Engineer: The target is an ABM domain-containing protein from Rhodopseudomonas: METDQARAIHLKLRCRGPDGQDLIDYLREAAPFYQELPGVTIRLLRNVERPGEFVEIVEYATREAFDADQIRIAEDQQMLKLLGRWRALLTDPPVVEHYEDISTSIG

The starting nanobody, numbered sequentially along the chain, is: QVQLVESGGGLVQAGGSLRLSCAASGFTLSTAIVYWYRQAPGKEREWVAAITKSGSKTEYADSVKGRFTISRDNAKNTVYLQMNSLKPEDTAVYYCYVDNGDDYWGQGTQVTVSA

Analyst: All structures and binding effects here are predicted by a model, not measured in experiments.

Engineer: The first variant changes the binder's T to E at position 58 and Y to K at position 97. T58's backbone hydrogen-bonds to target Q77, while Y97 hydrogen-bonds to and lies against target R87. Would I regret ordering it, going by predicted binding?

Analyst: Probably; it is far worse than the starting design, our reference, and has no reliable pose. Lysine may repel R87, but either mutation could be responsible.

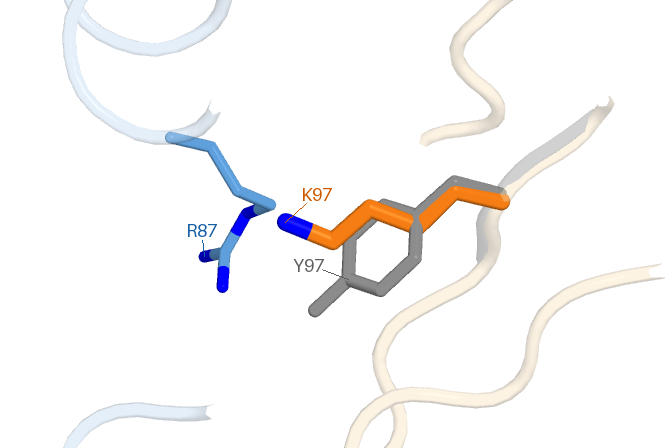
Y to K at position 97 near target R87, overlaid on the reference pose, with the old side chain gray, the new orange and target residues blue. Each close-up shows one of several predicted models, with close polar atoms joined by dashes; some don't hold up in repeat predictions, and the text doesn't count them.

Engineer: Next come I to F at position 51 and D to M at position 103. I51 grazes target L80, and D103 rests on target P93. Is that a predicted improvement or regression?

Analyst: A large regression. The model cannot place the binder confidently, and the old contacts don't explain why.

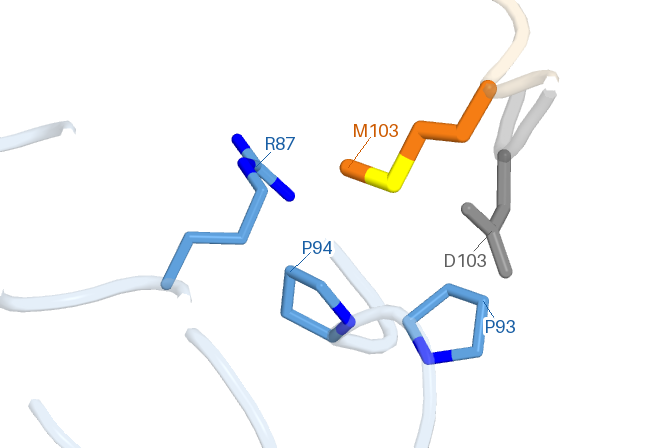
D to M at position 103, overlaid on the reference pose near target R87, P93 and P94.

Engineer: In CDR2, K57 hydrogen-bonds to the target's E75 backbone and lies against E75 and Q77. Is K to N at position 57 predicted to be better, worse or the same?

Analyst: Worse. N57 keeps the hydrogen bond but loses the packing, and new contacts from binder Y35 to R87 and binder E59 to Q77 don't compensate. Lysine's length and positive charge probably suit this acidic patch.

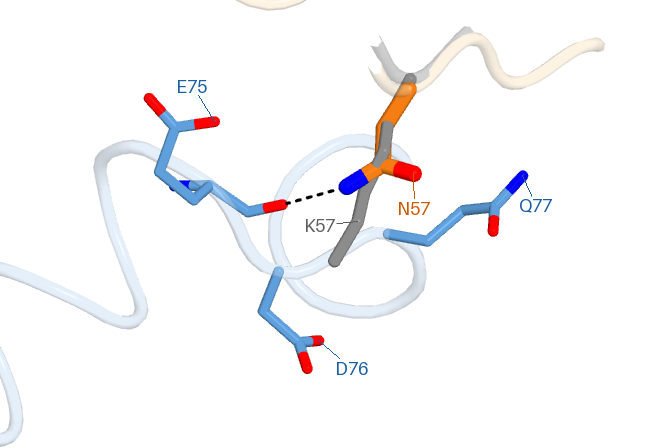
K to N at position 57, with target E75, D76 and Q77.

Engineer: T52 sits against target L80. With T to Y at position 52, plus K to R at position 57 beside target E75 and Q77, is modelled binding tightened or loosened?

Analyst: Greatly loosened, by the look of it, with no dependable pose. Both side chains grow, so crowding is plausible.

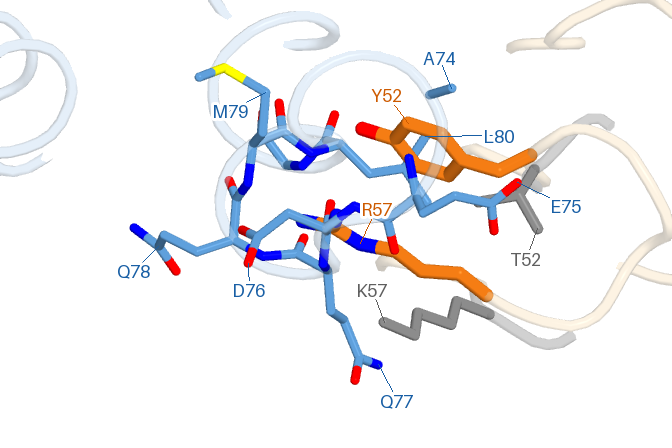
T to Y at position 52 and K to R at position 57, overlaid on the reference pose near target E75, Q77 and L80.

Engineer: Would I regret K to L at position 57, replacing the lysine that reaches the target's E75 backbone?

Analyst: Probably; predicted binding falls sharply and the pose becomes uncertain. Leucine has neither a charge nor a side-chain hydrogen-bond donor, which likely matters here.

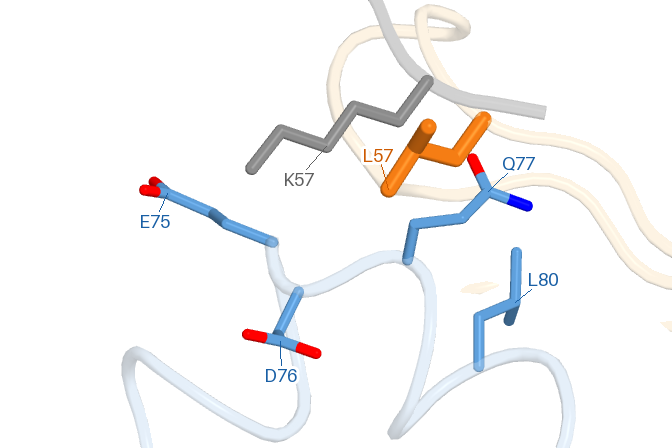
K to L at position 57, with target E75, D76, Q77 and L80.

Engineer: Take E to F at position 59 with Y to D at position 97. E59 lies against target Q77 and K81, and Y97 against target R87. Does the model see an improvement or a regression?

Analyst: A large regression, without a trustworthy pose. Aspartate could in principle pair with R87, but losing one ring or adding the other may cost more.

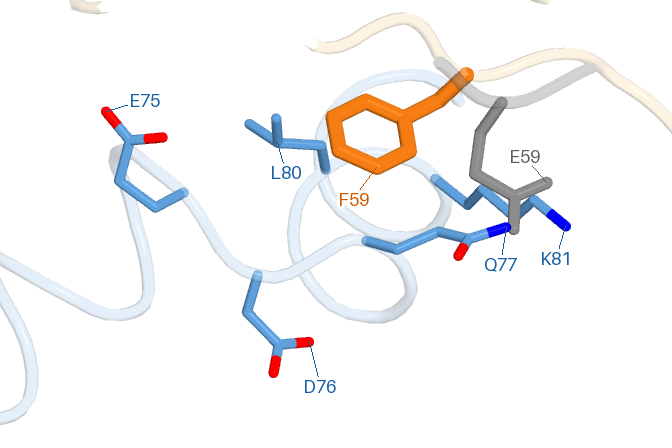
E to F at position 59, with target Q77, L80 and K81.

Engineer: Is E to W at position 59 alone, at that same contact with Q77 and K81, expected to be better, worse or the same?

Analyst: Much worse, with no convincing pose. Tryptophan is probably too bulky to fit against this target helix.

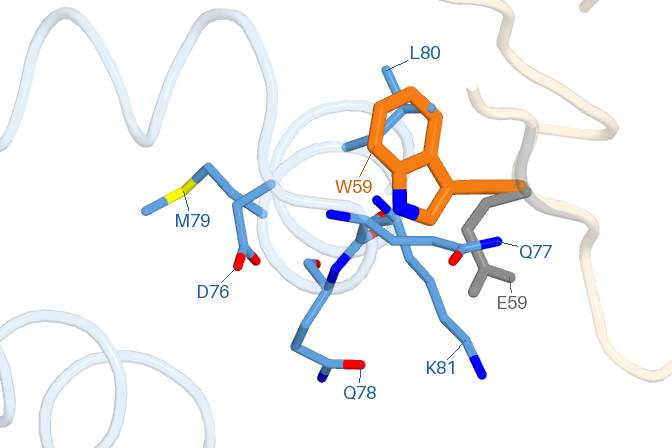
E to W at position 59, overlaid on the reference pose near target Q77, L80 and K81.

Engineer: With T to V at position 52, which touches target L80, does predicted binding tighten or loosen?

Analyst: It loosens. V52 still meets L80, but binder W47 loses target R85 and binder E59 loses target K81. Valine is about threonine's size, so the missing hydroxyl may subtly shift the binder.

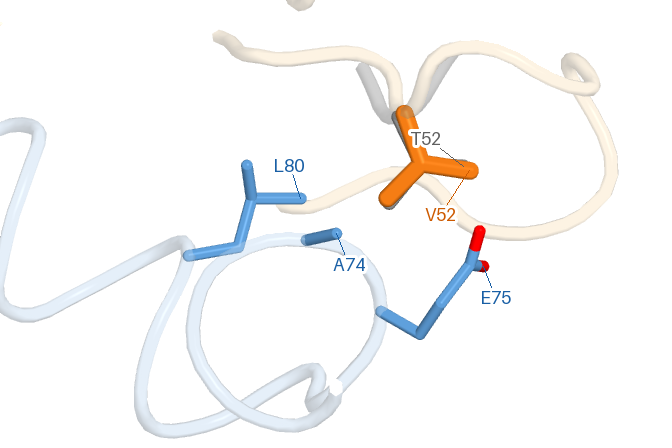
T to V at position 52, with target A74, E75 and L80.

Engineer: Would I regret K to E at position 57 with Y to H at position 97? The old residues hydrogen-bond to the target's E75 backbone and R87, respectively.

Analyst: Probably; modelled binding is far weaker and no pose is reliable. Glutamate may be repelled by target E75 and D76, though histidine could also contribute.

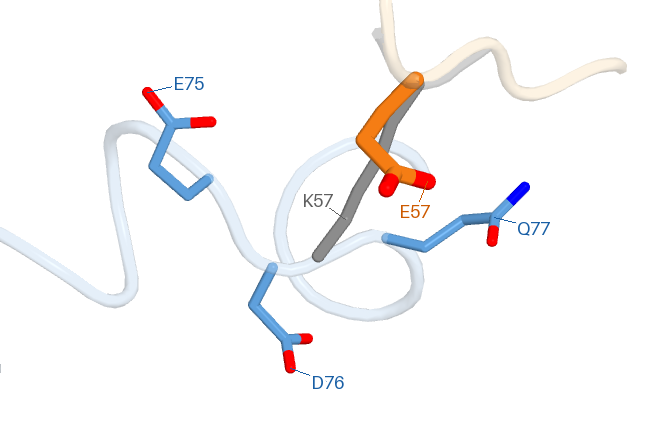
K to E at position 57, overlaid on the reference pose near target E75, D76 and Q77.

Engineer: Now take I to N at position 33 and N to D at position 100. I33 in CDR1 only brushes target I73 and L80, and N100 has no lasting contact. Is this a predicted improvement or regression?

Analyst: An improvement, and it becomes the reference. N33 hydrogen-bonds to the I73 backbone and settles against L80, which binder Y35 now touches too. Binder E44 comes near the like-charged target D22. D100 makes no steady contact, so the new hydrogen bond is the likelier explanation, but neither mutation appears alone.

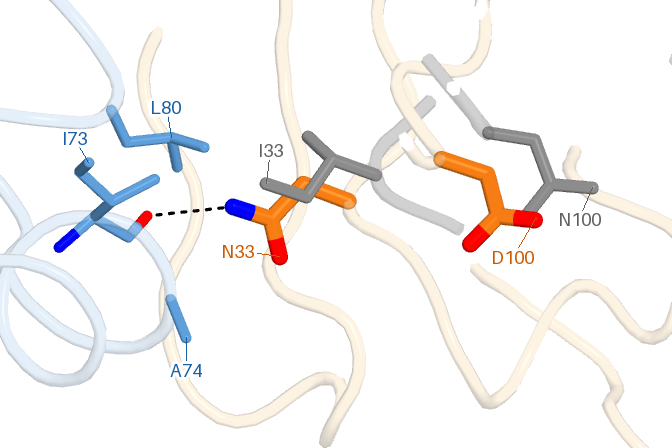
I to N at position 33 and N to D at position 100, with target I73, A74 and L80.

Engineer: In this reference, I51 skims target L80, while D103 forms a salt bridge with target R87 and touches P93. Are I to M at position 51 and D to Y at position 103 predicted to be better, worse or the same?

Analyst: Worse. M51 still skims L80, and Y103 covers P93 and P94 but gives up the salt bridge. Binder Y35 gains a hydrogen bond to R87, while N33 loses L80 and binder D62 loses its salt bridge to target K81. The lost charge pairs may outweigh the added packing.

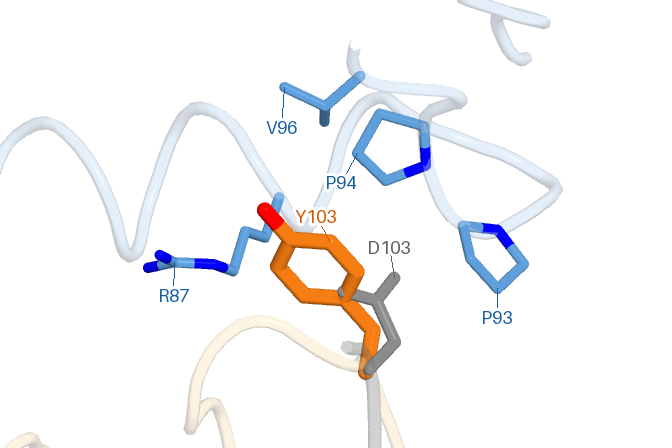
D to Y at position 103, with target R87, P93 and P94.

Engineer: Y35 lies against target L80 and G84, and K57 meets target E75 and Q77. With Y to M at position 35 and K to R at position 57, is computed binding tightened or loosened?

Analyst: Greatly loosened, with no settled pose. A flat ring may suit the helix surface at glycine, although arginine could equally be the problem.

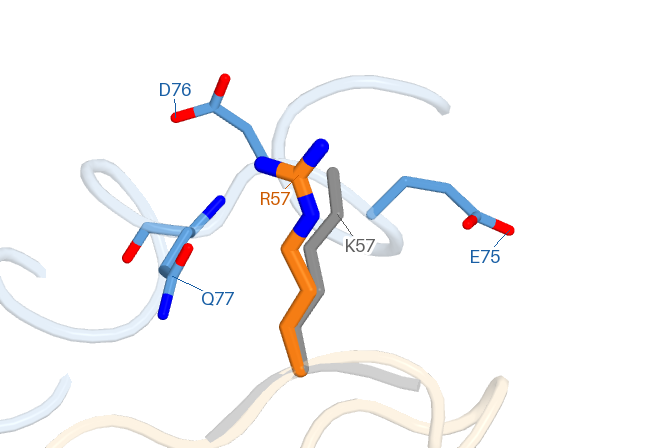
K to R at position 57, overlaid on the reference pose near target E75, D76 and Q77.

Engineer: Would I regret N to E at position 33 with D to G at position 99? N33 hydrogen-bonds to the target's I73 backbone, and D99 has been seen pairing with target R87.

Analyst: Probably; predicted binding drops steeply and the pose is unclear. Glutamate cannot donate that hydrogen bond and glycine cannot form a salt bridge, so either loss could matter.

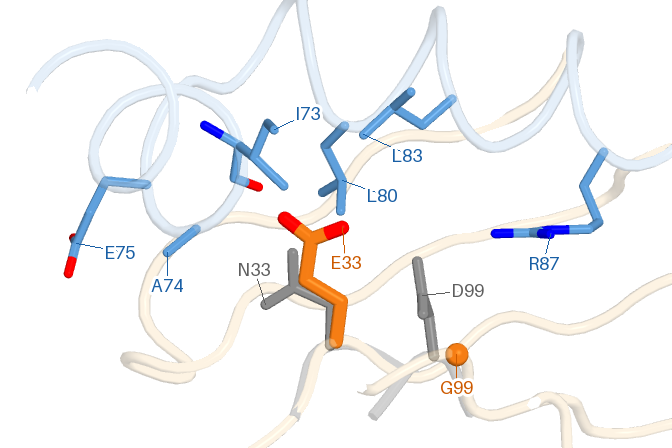
N to E at position 33 and D to G at position 99, overlaid on the reference pose near target I73, L80 and R87.

Engineer: Is D to E at position 103, where CDR3 meets target R87 and P93, a predicted improvement or regression?

Analyst: An improvement, so it is the new reference. E103 keeps both contacts, and its extra length may allow a more comfortable salt bridge. Binder E44 also loses its salt bridge to target R16 and its unfavorable closeness to D22, so the contacts don't settle the cause.

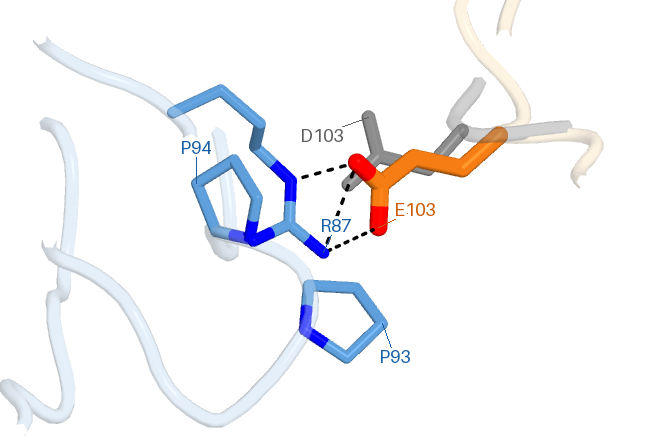
D to E at position 103, with target R87, P93 and P94.

Engineer: T58's backbone bonds to target Q77, and E59 lies against Q77 and K81. Are T to S at position 58 and E to A at position 59 expected to be better, worse or the same?

Analyst: Better, and both carry forward into the reference. S58 keeps the backbone bond, while A59 nestles against target L80 and K81. Smaller side chains may let the helix sit closer, though the credit can't be divided.

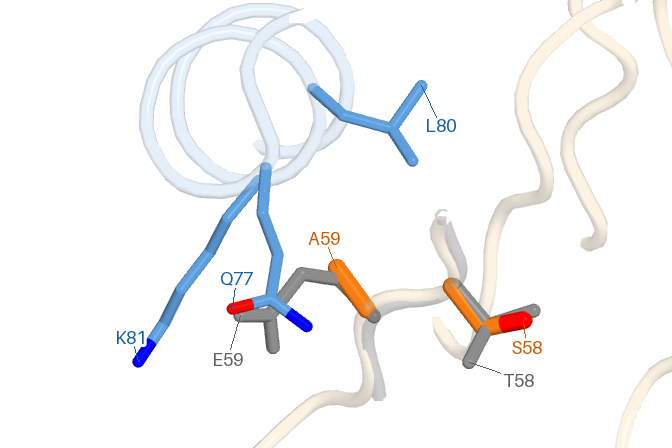
T to S at position 58 and E to A at position 59, with target Q77, L80 and K81.

Engineer: A50 touches target L80, and E103 pairs with target R87. With A to G at position 50 and E to R at position 103, does modelled binding tighten or loosen?

Analyst: It loosens greatly. G50 hardly reaches L80, and R103 lies on target P93 and P94 without the salt bridge. Lost packing and a positive charge near R87 may both hurt.

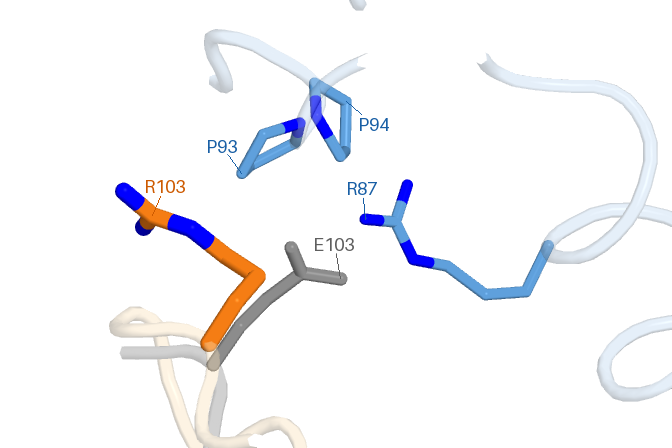
E to R at position 103, with target R87, P93 and P94.

Engineer: Would I regret S to T at position 58 with A to M at position 59? S58 holds target Q77 through its backbone, and A59 touches L80 and K81.

Analyst: Probably; predicted binding is far worse, with no reliable pose. Earlier references tolerate T58, which points to methionine crowding the helix.

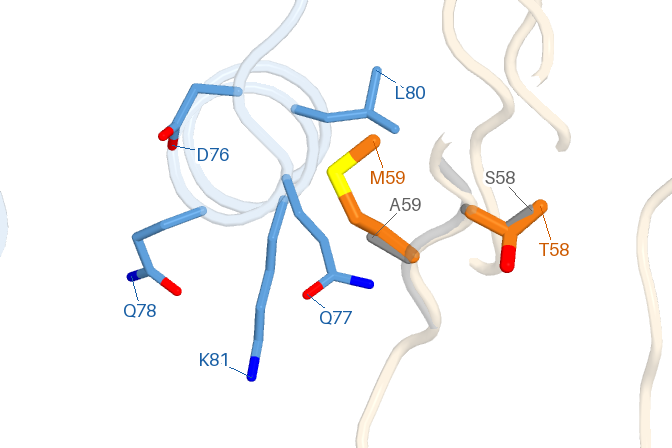
S to T at position 58 and A to M at position 59, overlaid on the reference pose near target Q77, L80 and K81.

Engineer: K57 still bonds to the target's E75 backbone and touches Q77. On the current reference, is K to L at position 57 a predicted improvement or regression?

Analyst: A large regression. L57 lies against target E75 and D76 without the hydrogen bond, and binder T52 loses contact with E75. A greasy side chain seems a poor match for these acids.

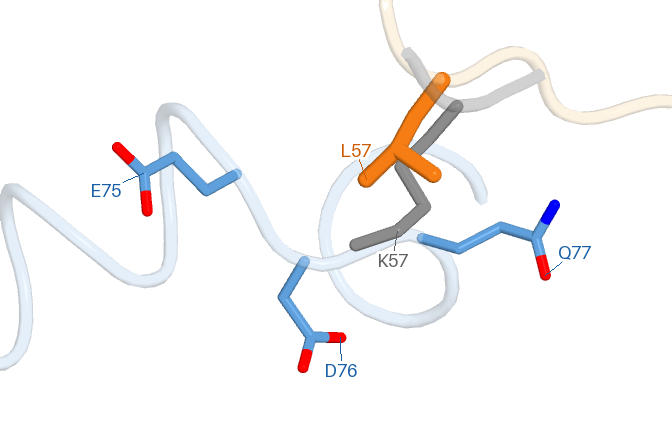
K to L at position 57, with target E75, D76 and Q77.

Engineer: Consider N to Y at position 33 and I to E at position 51. N33 bonds to the target's I73 backbone and touches L80, which I51 grazes. Is the prediction better, worse or the same?

Analyst: Far worse, with no credible pose. Tyrosine may not fit where asparagine does, or glutamate may disturb the binder's CDR2.

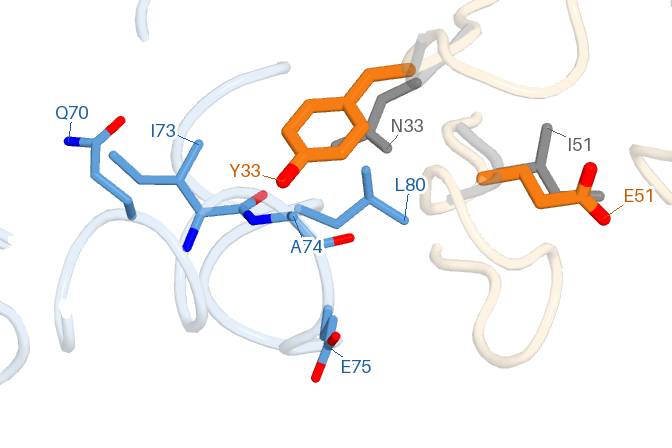
N to Y at position 33 and I to E at position 51, overlaid on the reference pose near target I73, E75 and L80.

Engineer: Which design comes out best overall?

Analyst: The one carrying N33, S58, A59, D100 and E103. It has a confidently modelled interface and is predicted to bind far better than the start: QVQLVESGGGLVQAGGSLRLSCAASGFTLSTANVYWYRQAPGKEREWVAAITKSGSKSAYADSVKGRFTISRDNAKNTVYLQMNSLKPEDTAVYYCYVDDGDEYWGQGTQVTVSA

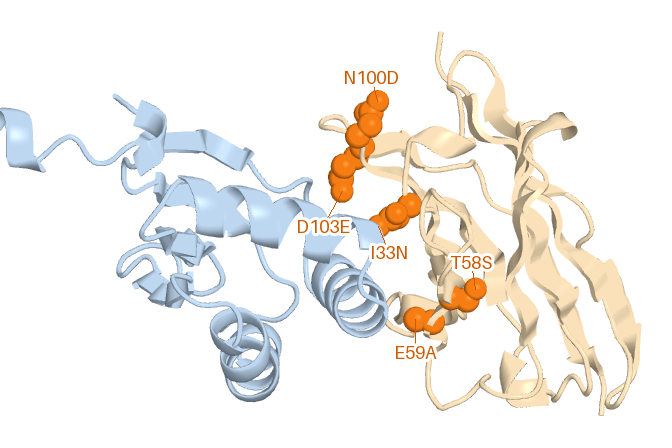
The final complex, with the target pale blue, the binder pale orange and side chains that differ from the start as orange spheres.

Engineer: So what does this target want from a binder?

Analyst: The predictions favor a close fit along the target's helical stretch from I73 to A88. Binder Y35, Y37 and W47 surround target G84, and Y97 and W105 lie against R87, though none of these is varied alone. Compact residues at binder positions 50, 52, 58 and 59 suit the region around target Q77, L80 and K81, with threonine preferred to valine at 52.

The favored polar contacts are binder N33 donating to the I73 backbone, K57 reaching the E75 backbone, D62 pairing with K81, and an acid at 103, preferably glutamate, pairing with R87. The predictions argue against bulk at 59 and against replacing K57, and less directly against a large ring at 52 or a positive charge facing R87.